Mutations in a nanobody designed against Methanococcus maripaludis replication protein A

Target sequence: MNYKISELMPNLSGTINAEVVAAYPKKEFSRKDGTKGQLKSLFLKDDTGSIRGTLWNELADFEVKKGDIAEVSGYVKQGYSGLEISVDNIGIIEKSLEHHHHHH

Starting nanobody sequence: QVQLQESGGGLVQAGGSLRLSCAASGYTVSDWNNGWYRQAPGKEREFVAAIFWSGRTNYADSVKGRFTISRDNAKNTVYLQMNSLKPEDTAVYYCAARDPSNIAVTYWGQGTQVTVSS

This is the structural model for those sequences.
């Protein structure tokens, strides 16, 4: 079942179809126990809103670009500035058509 | 100001039924996302069911087919009908509400205890 971003609720697992508004570079972090991890942050939008998504560890290596339309599944939690989705699965529905308007 | 007041909790034997009510004020229930959550001692608050502003509903897998969320717009009230109750349904049940245009805030009721005896 796909949700609109405005339909997300905390502590819910859900799937959205969203445009990738931003895909930030992968970065490393230190866990409280001293081990290392990696993450990649995304800003995602649909026609109802936007939400931050986080690709943890192995998912941070997934190739995703600004303008892609993605199917994103994950766990929704209350973050510092609102709801966030911790991504469990991501797939590209449609690759970006970035410079479509730049042919002129 | 948004206020949510739950009622209808209590003690029930396994296999029994309860209906929870959430009387809402400060917003119109049909314009917002409304939900039920539950929290057992020592556990994180768990999603149970939602009815969205669109009228769509969603349920946790553990309650599908047994629980039904609904709303009465004239009474500005959200309901959770709980059938075929199991001891694992024992928890404090919370009503929740979110304005779909304001992702920063979730409003919570005070909770109502549901206890299902074996």

The target comes from replication protein A of Methanococcus maripaludis, a protein that binds single-stranded DNA. The site centers on its N-terminal stretch, M1 to L12, along with Q78 and L83. At the start, the nanobody's CDR2 gathers around target Y3, S6 and E7, its framework covers target M9 to L12, and its CDR3 reaches target Q78 and L83. Residues are numbered sequentially along each chain, not by an antibody scheme.

All structures here are models, and all binding effects are computed from them rather than measured. Every mutation is in the binder, and each variant is made from, and compared with, the best design so far, called the working design.

If we introduce G35M, what we see is a prediction of far looser binding. Binder G35, in CDR1, only grazes target M9, and with methionine there the complex can no longer be modelled with confidence. There may be no room for a long side chain in place of glycine, though the uncertain structure cannot confirm this. G35 stays.

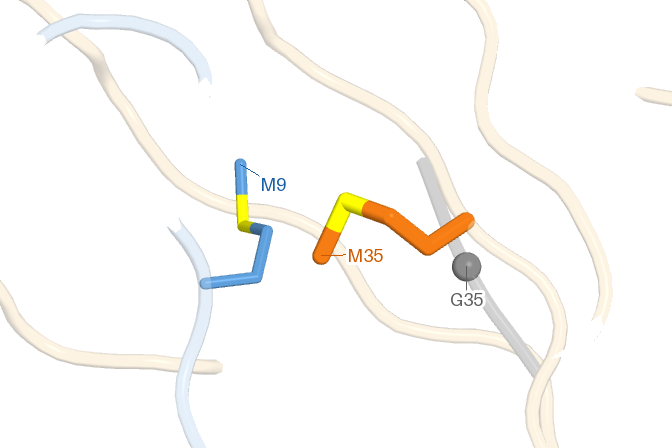
G35M beside target M9, with the old side chain in gray, the new one in orange and the target in blue. Dashes in these pictures mark polar contacts in a single prediction; some don't hold up in repeat predictions, and the text doesn't count them.

The A104L variant looks like a better binder than the working design in the prediction. This CDR3 position hydrogen bonds to target Q78 through its backbone with either side chain. Elsewhere, binder R98 gains hydrogen bonds to the backbone of target S6 and L8, and binder N33 takes over from Y37 and R98 in packing against target M9. The benefit may be indirect, since leucine adds no clear contact of its own. A104L is carried forward.

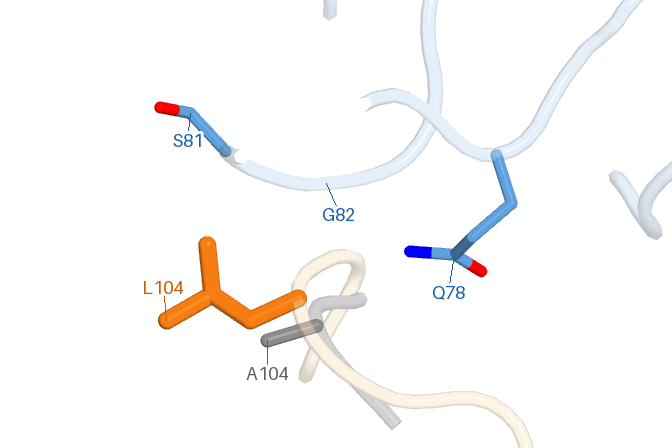
A104L with target Q78, S81 and G82.

The L104V variant is set against the working design, and its predicted binding is inferior. Valine keeps the backbone bond to target Q78 and rests against target S81. However, binder I103 stops packing against target L83, and binder R98 trades its bonds to target S6 and L8 for contacts with target M9 and Q78. A side chain that branches close to the backbone may seat the loop less well. L104 stays.

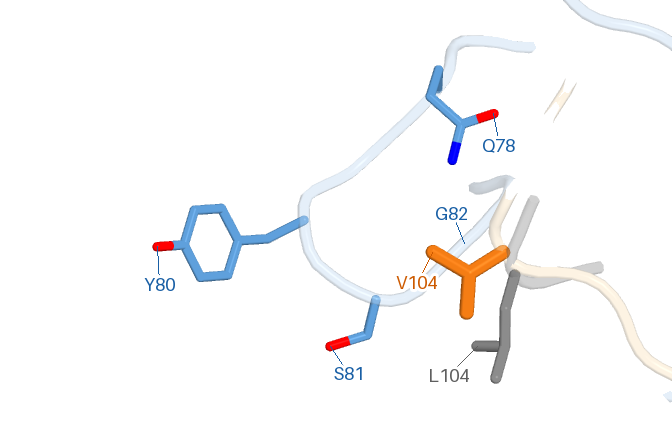
L104V with target Q78, Y80, S81 and G82.

The variant pairing F52Y with L104Q is one to drop, as it is expected to bind far worse. In CDR2, binder F52 lies against target Y3 and E7. Tyrosine keeps the E7 contact and adds a hydrogen bond to its backbone, but loses Y3, while binder S54 loses its bond to target E7. Binder Q104 retains the backbone bond to target Q78 and touches target S81 and G82. The new contacts do not make up for the losses, and the blame cannot be divided between the mutations.

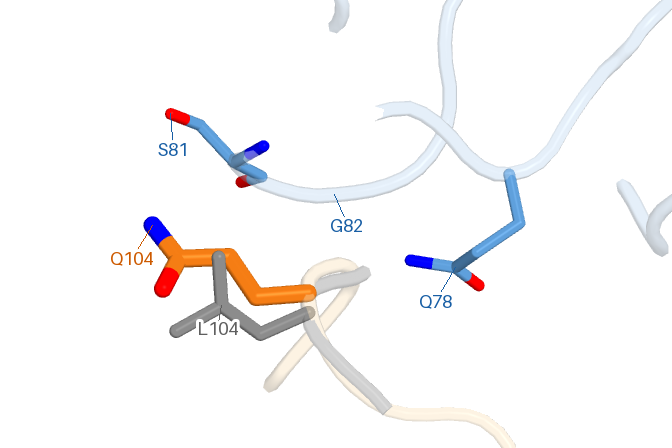
L104Q with target Q78, S81 and G82.

Computed for F52I: weaker binding to the target. Isoleucine still meets target E7 but no longer reaches target Y3. Target E7 also loses its hydrogen bond from binder S54 and its packing with binder R56. Both replacements at position 52 give up the Y3 contact, which suggests that a plain phenyl ring best spans the two target residues and keeps its CDR2 neighbors in place. F52 stays.

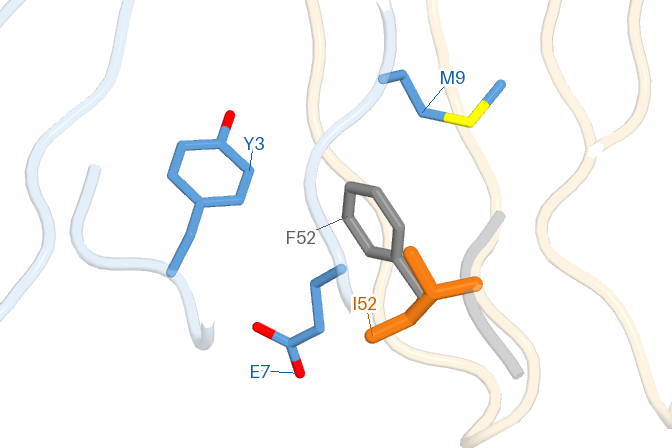
F52I with target Y3, E7 and M9.

If we introduce R98K, predicted binding holds about steady. In CDR3, arginine donates hydrogen bonds to the backbone of target S6 and L8 and leans on target L83. Lysine keeps only the L83 contact. A long, positively charged side chain may be enough here, and the result cautions against explaining other outcomes by those two bonds alone. The working design keeps R98.

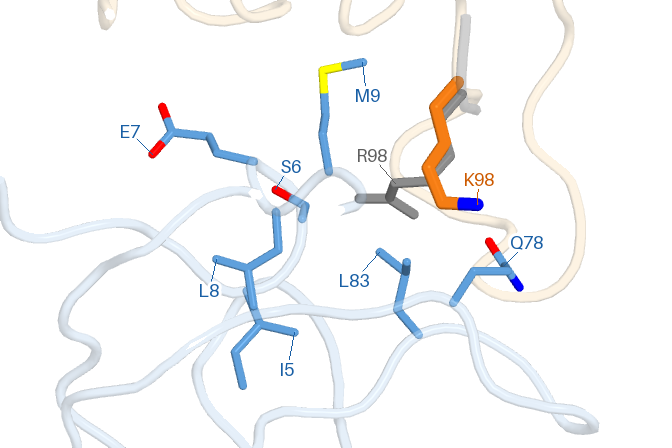
R98K with target I5 through M9, Q78 and L83.

The R56L variant looks like a far worse binder than the working design when modelled. Binder R56, in CDR2, forms a salt bridge with target E7, packs against it, and hydrogen bonds to the backbone of target N2. Leucine replaces all of this with a nonpolar contact to target M1. The likely cost is leaving the acidic E7 without its positive partner. R56 stays.

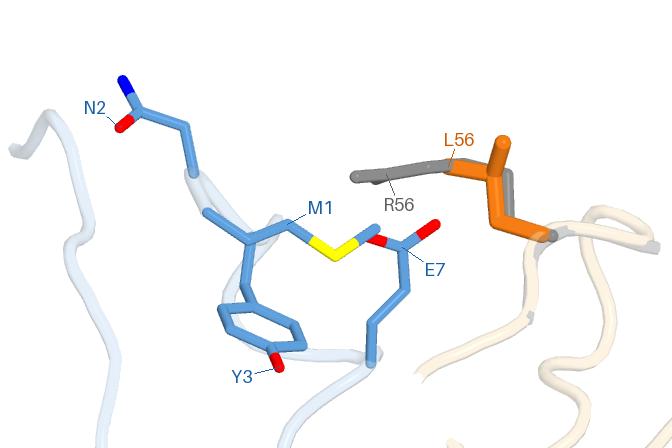
R56L with target M1, N2, Y3 and E7.

Set against the working design, the P100T variant is computed to have inferior binding. Binder P100, in CDR3, sits against target S6, which threonine hardly reaches. The backbone-to-backbone hydrogen bond between binder I103 and target L83 also disappears, and binder R98 shifts toward target M9 and Q78. Proline restricts the backbone, so it may be holding the loop in a shape that fits. The mutation is discarded.

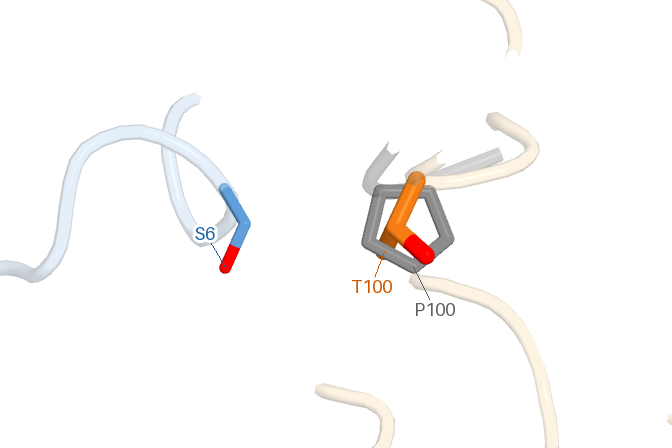
P100T with target S6.

The P100N variant is a drop, predicted to bind the target worse. Asparagine only brushes target S6, binder N33 loses its packing with target M9, and binder R98 lets go of the target backbone at S6 and L8. A small polar side chain apparently cannot stand in for the proline ring, so P100 stays.

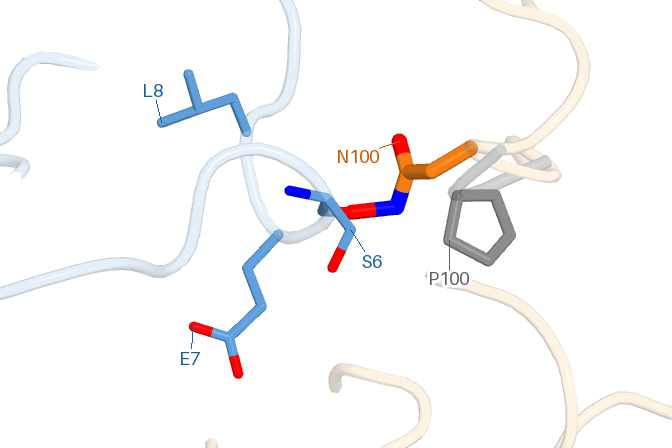
P100N with target S6, E7 and L8.

Computed for N34L with V105I: essentially unaltered binding. Binder position 34, in CDR1, lies at the edge of contact with target M9 before and after, as does CDR3 position 105 with target Q78. The added hydrophobic bulk finds nothing new to press against, and neither mutation is kept.

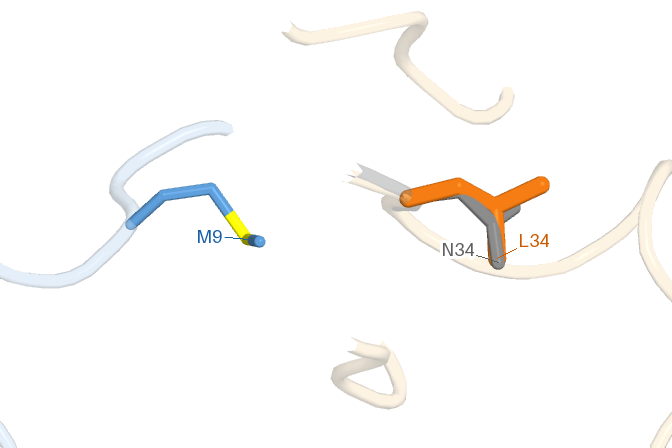
N34L with target M9.

If we introduce S54T, the modelled binding stays about level. Threonine preserves the hydrogen bond from this CDR2 position to target E7 and adds some packing against it, plausibly through its extra methyl group. Binder R98 moves from target S6 and L8 toward target M9 and Q78. Either small hydroxyl side chain seems to serve, and S54 stays.

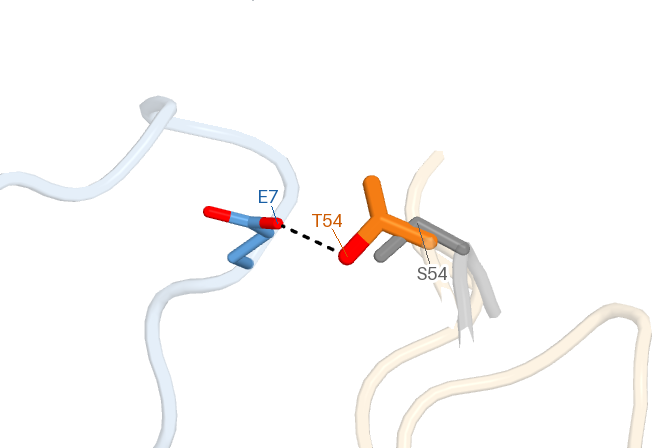
S54T with target E7.

The variant combining T57I and T106V looks, by prediction, like a better binder than the working design. Binder position 57, in CDR2, remains only marginally in touch with target M1. In CDR3, T106 packs against target P10 and hydrogen bonds to target Q78, whereas valine gives up that bond and touches both target P10 and L83. Binder R98 also gains a bond to the backbone of target I5. A methyl in place of a hydroxyl plausibly suits the nonpolar surface of P10 and L83, though neither mutation is tested alone. Both are carried forward.

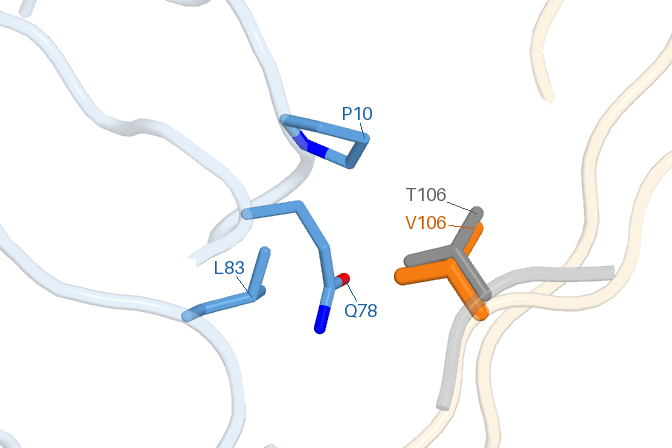
T106V with target P10, Q78 and L83.

The I103H variant is compared with the working design, and its predicted binding proves far inferior. Binder I103, in CDR3, nestles against target I51 and L83 while its backbone hydrogen bonds to that of L83. Histidine preserves the backbone bond but loses both packing contacts. This hydrophobic patch appears to need an aliphatic partner, which a polar ring cannot supply. I103 stays.

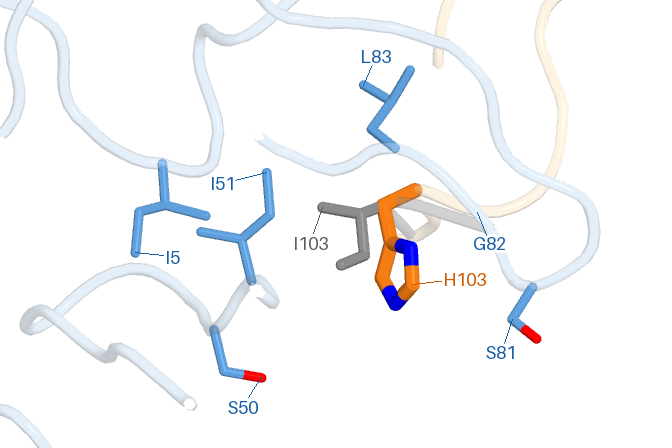
I103H with target I5, S50, I51, S81, G82 and L83.

The I103L variant brings no real gain or loss in expected binding. Leucine keeps the packing against target I51 and L83 as well as the backbone bond. Binder V106 slips off target L83 and binder R98 loses its bond to target I5, at little apparent cost. Hydrophobic character seems to matter more at position 103 than the exact branching. The working design retains I103.

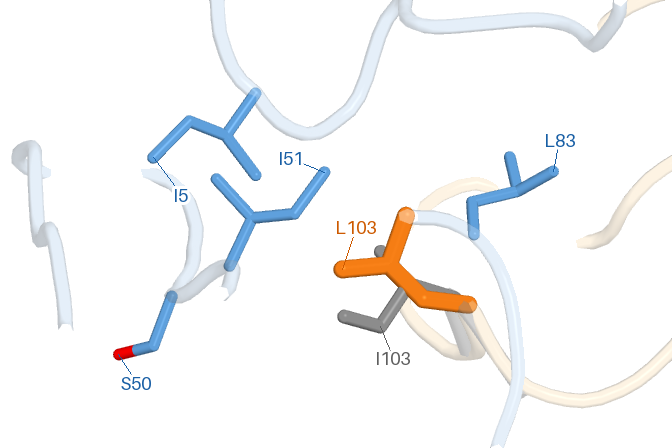
I103L with target I5, S50, I51 and L83.

Computed for W53Y: tighter binding to the target. In CDR2, tryptophan hydrogen bonds to target S6. Tyrosine makes such a bond too, and also packs against target S6 and E7, with no other contacts changing. The smaller ring probably settles closer to this short helix while still offering a polar group. W53Y joins the working design.

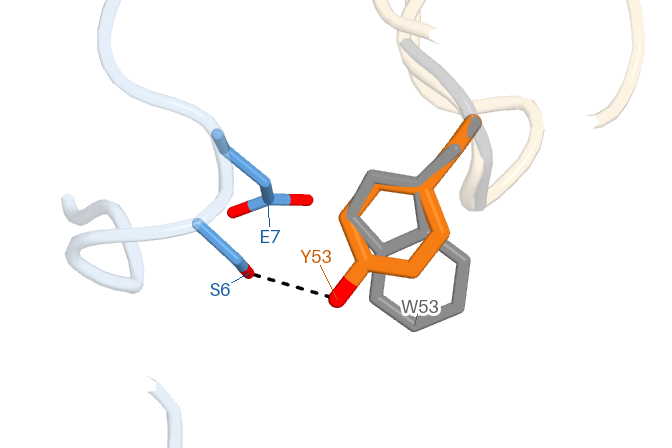
W53Y with target S6 and E7.

If we introduce P100Q, we see looser predicted binding. Glutamine maintains the packing against target S6, while binder N33 loses contact with target E7 and binder R98 picks up target M9. Touching S6 is evidently not sufficient. All three replacements fare worse than proline, which points to its influence on loop shape. P100 stays.

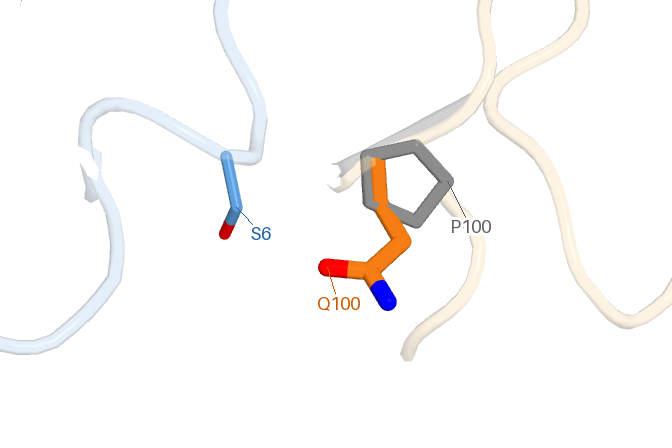
P100Q with target S6.

The Y53G variant looks like a worse binder than the working design in the model. Without a side chain, position 53 loses the hydrogen bond to target S6 and the packing against target S6 and E7, leaving it no consistent contact. This supports a direct role for the ring, although glycine may also loosen CDR2. Y53 stays.

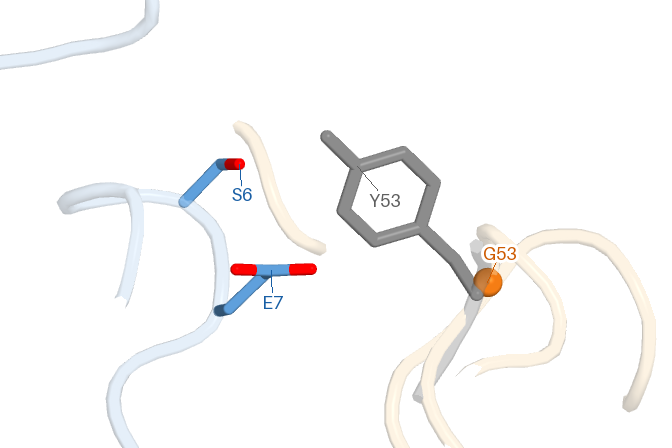
Y53G with target S6 and E7.

The variant with R56E and V106T is set against the working design, and its computed binding is far inferior. Glutamate removes the salt bridge to target E7, the bond to target N2 and the packing with target M1, and puts a negative charge next to the negative E7. Threonine at binder position 106 regains its bond to target Q78 and loses target L83. Given the R56L result, charge reversal is probably the main cost, though the reversion may contribute. Neither is kept.

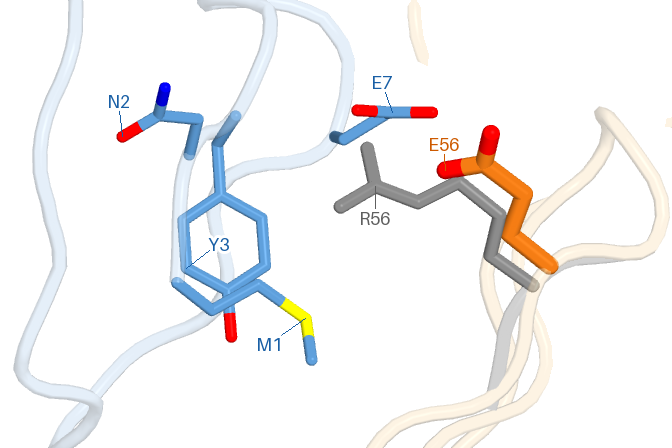
R56E with target M1, N2, Y3 and E7.

The variant with S54A and L104R shows no clear gain and no clear loss in predicted binding. Alanine gives up the hydrogen bond to target E7, while arginine keeps the backbone bond to target Q78. Unless the two effects cancel, the serine bond is dispensable and binder position 104 can accept a long charged side chain. Neither mutation is adopted.

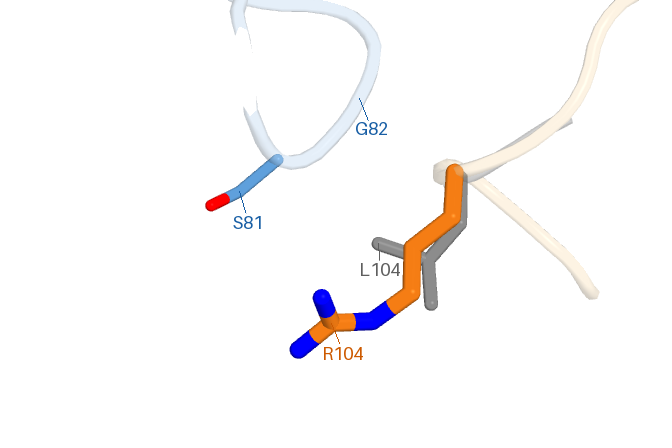
L104R with target S81 and G82.

The best design overall carries W53Y, T57I, A104L and T106V. It is predicted to bind far better than the starting nanobody, and its interface is modelled with confidence.

Final sequence: QVQLQESGGGLVQAGGSLRLSCAASGYTVSDWNNGWYRQAPGKEREFVAAIFYSGRINYADSVKGRFTISRDNAKNTVYLQMNSLKPEDTAVYYCAARDPSNILVVYWGQGTQVTVSS

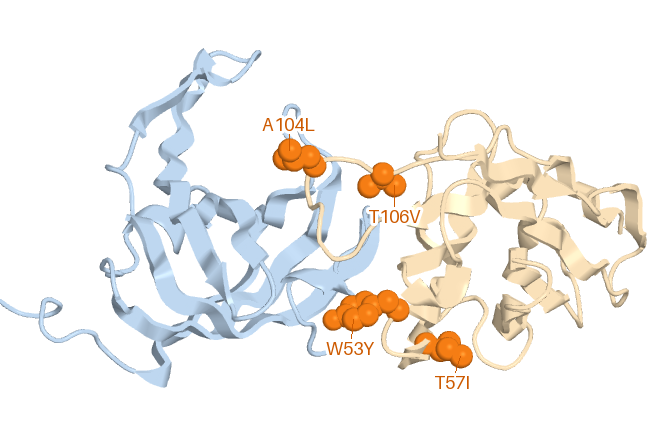
The whole final complex, with the target in pale blue, the binder in pale orange and the side chains that differ from the start as orange spheres.

Around target E7, the predictions favor a positive charge supported by aromatic rings: binder R56 for the salt bridge, F52 across target Y3 and E7, and Y53 against target S6 and E7. At target I51 and L83 they favor isoleucine or leucine at binder position 103, in a loop that retains P100. Leucine is preferred to alanine or valine at binder position 104, and V106, introduced together with I57, spans target P10 and L83. Binder framework residues Y37, R45, F47 and W108 cover target P10 to L12, but their preferences are untested.

Some hydrogen bonds appear optional, since lysine is tolerated at binder position 98 and, alongside L104R, so is alanine at 54. The changes the predictions most clearly disfavor are removing or reversing the charge at binder position 56, placing a polar ring at 103 and putting a bulky methionine at 35, followed by replacing F52 or P100 and stripping the ring from position 53.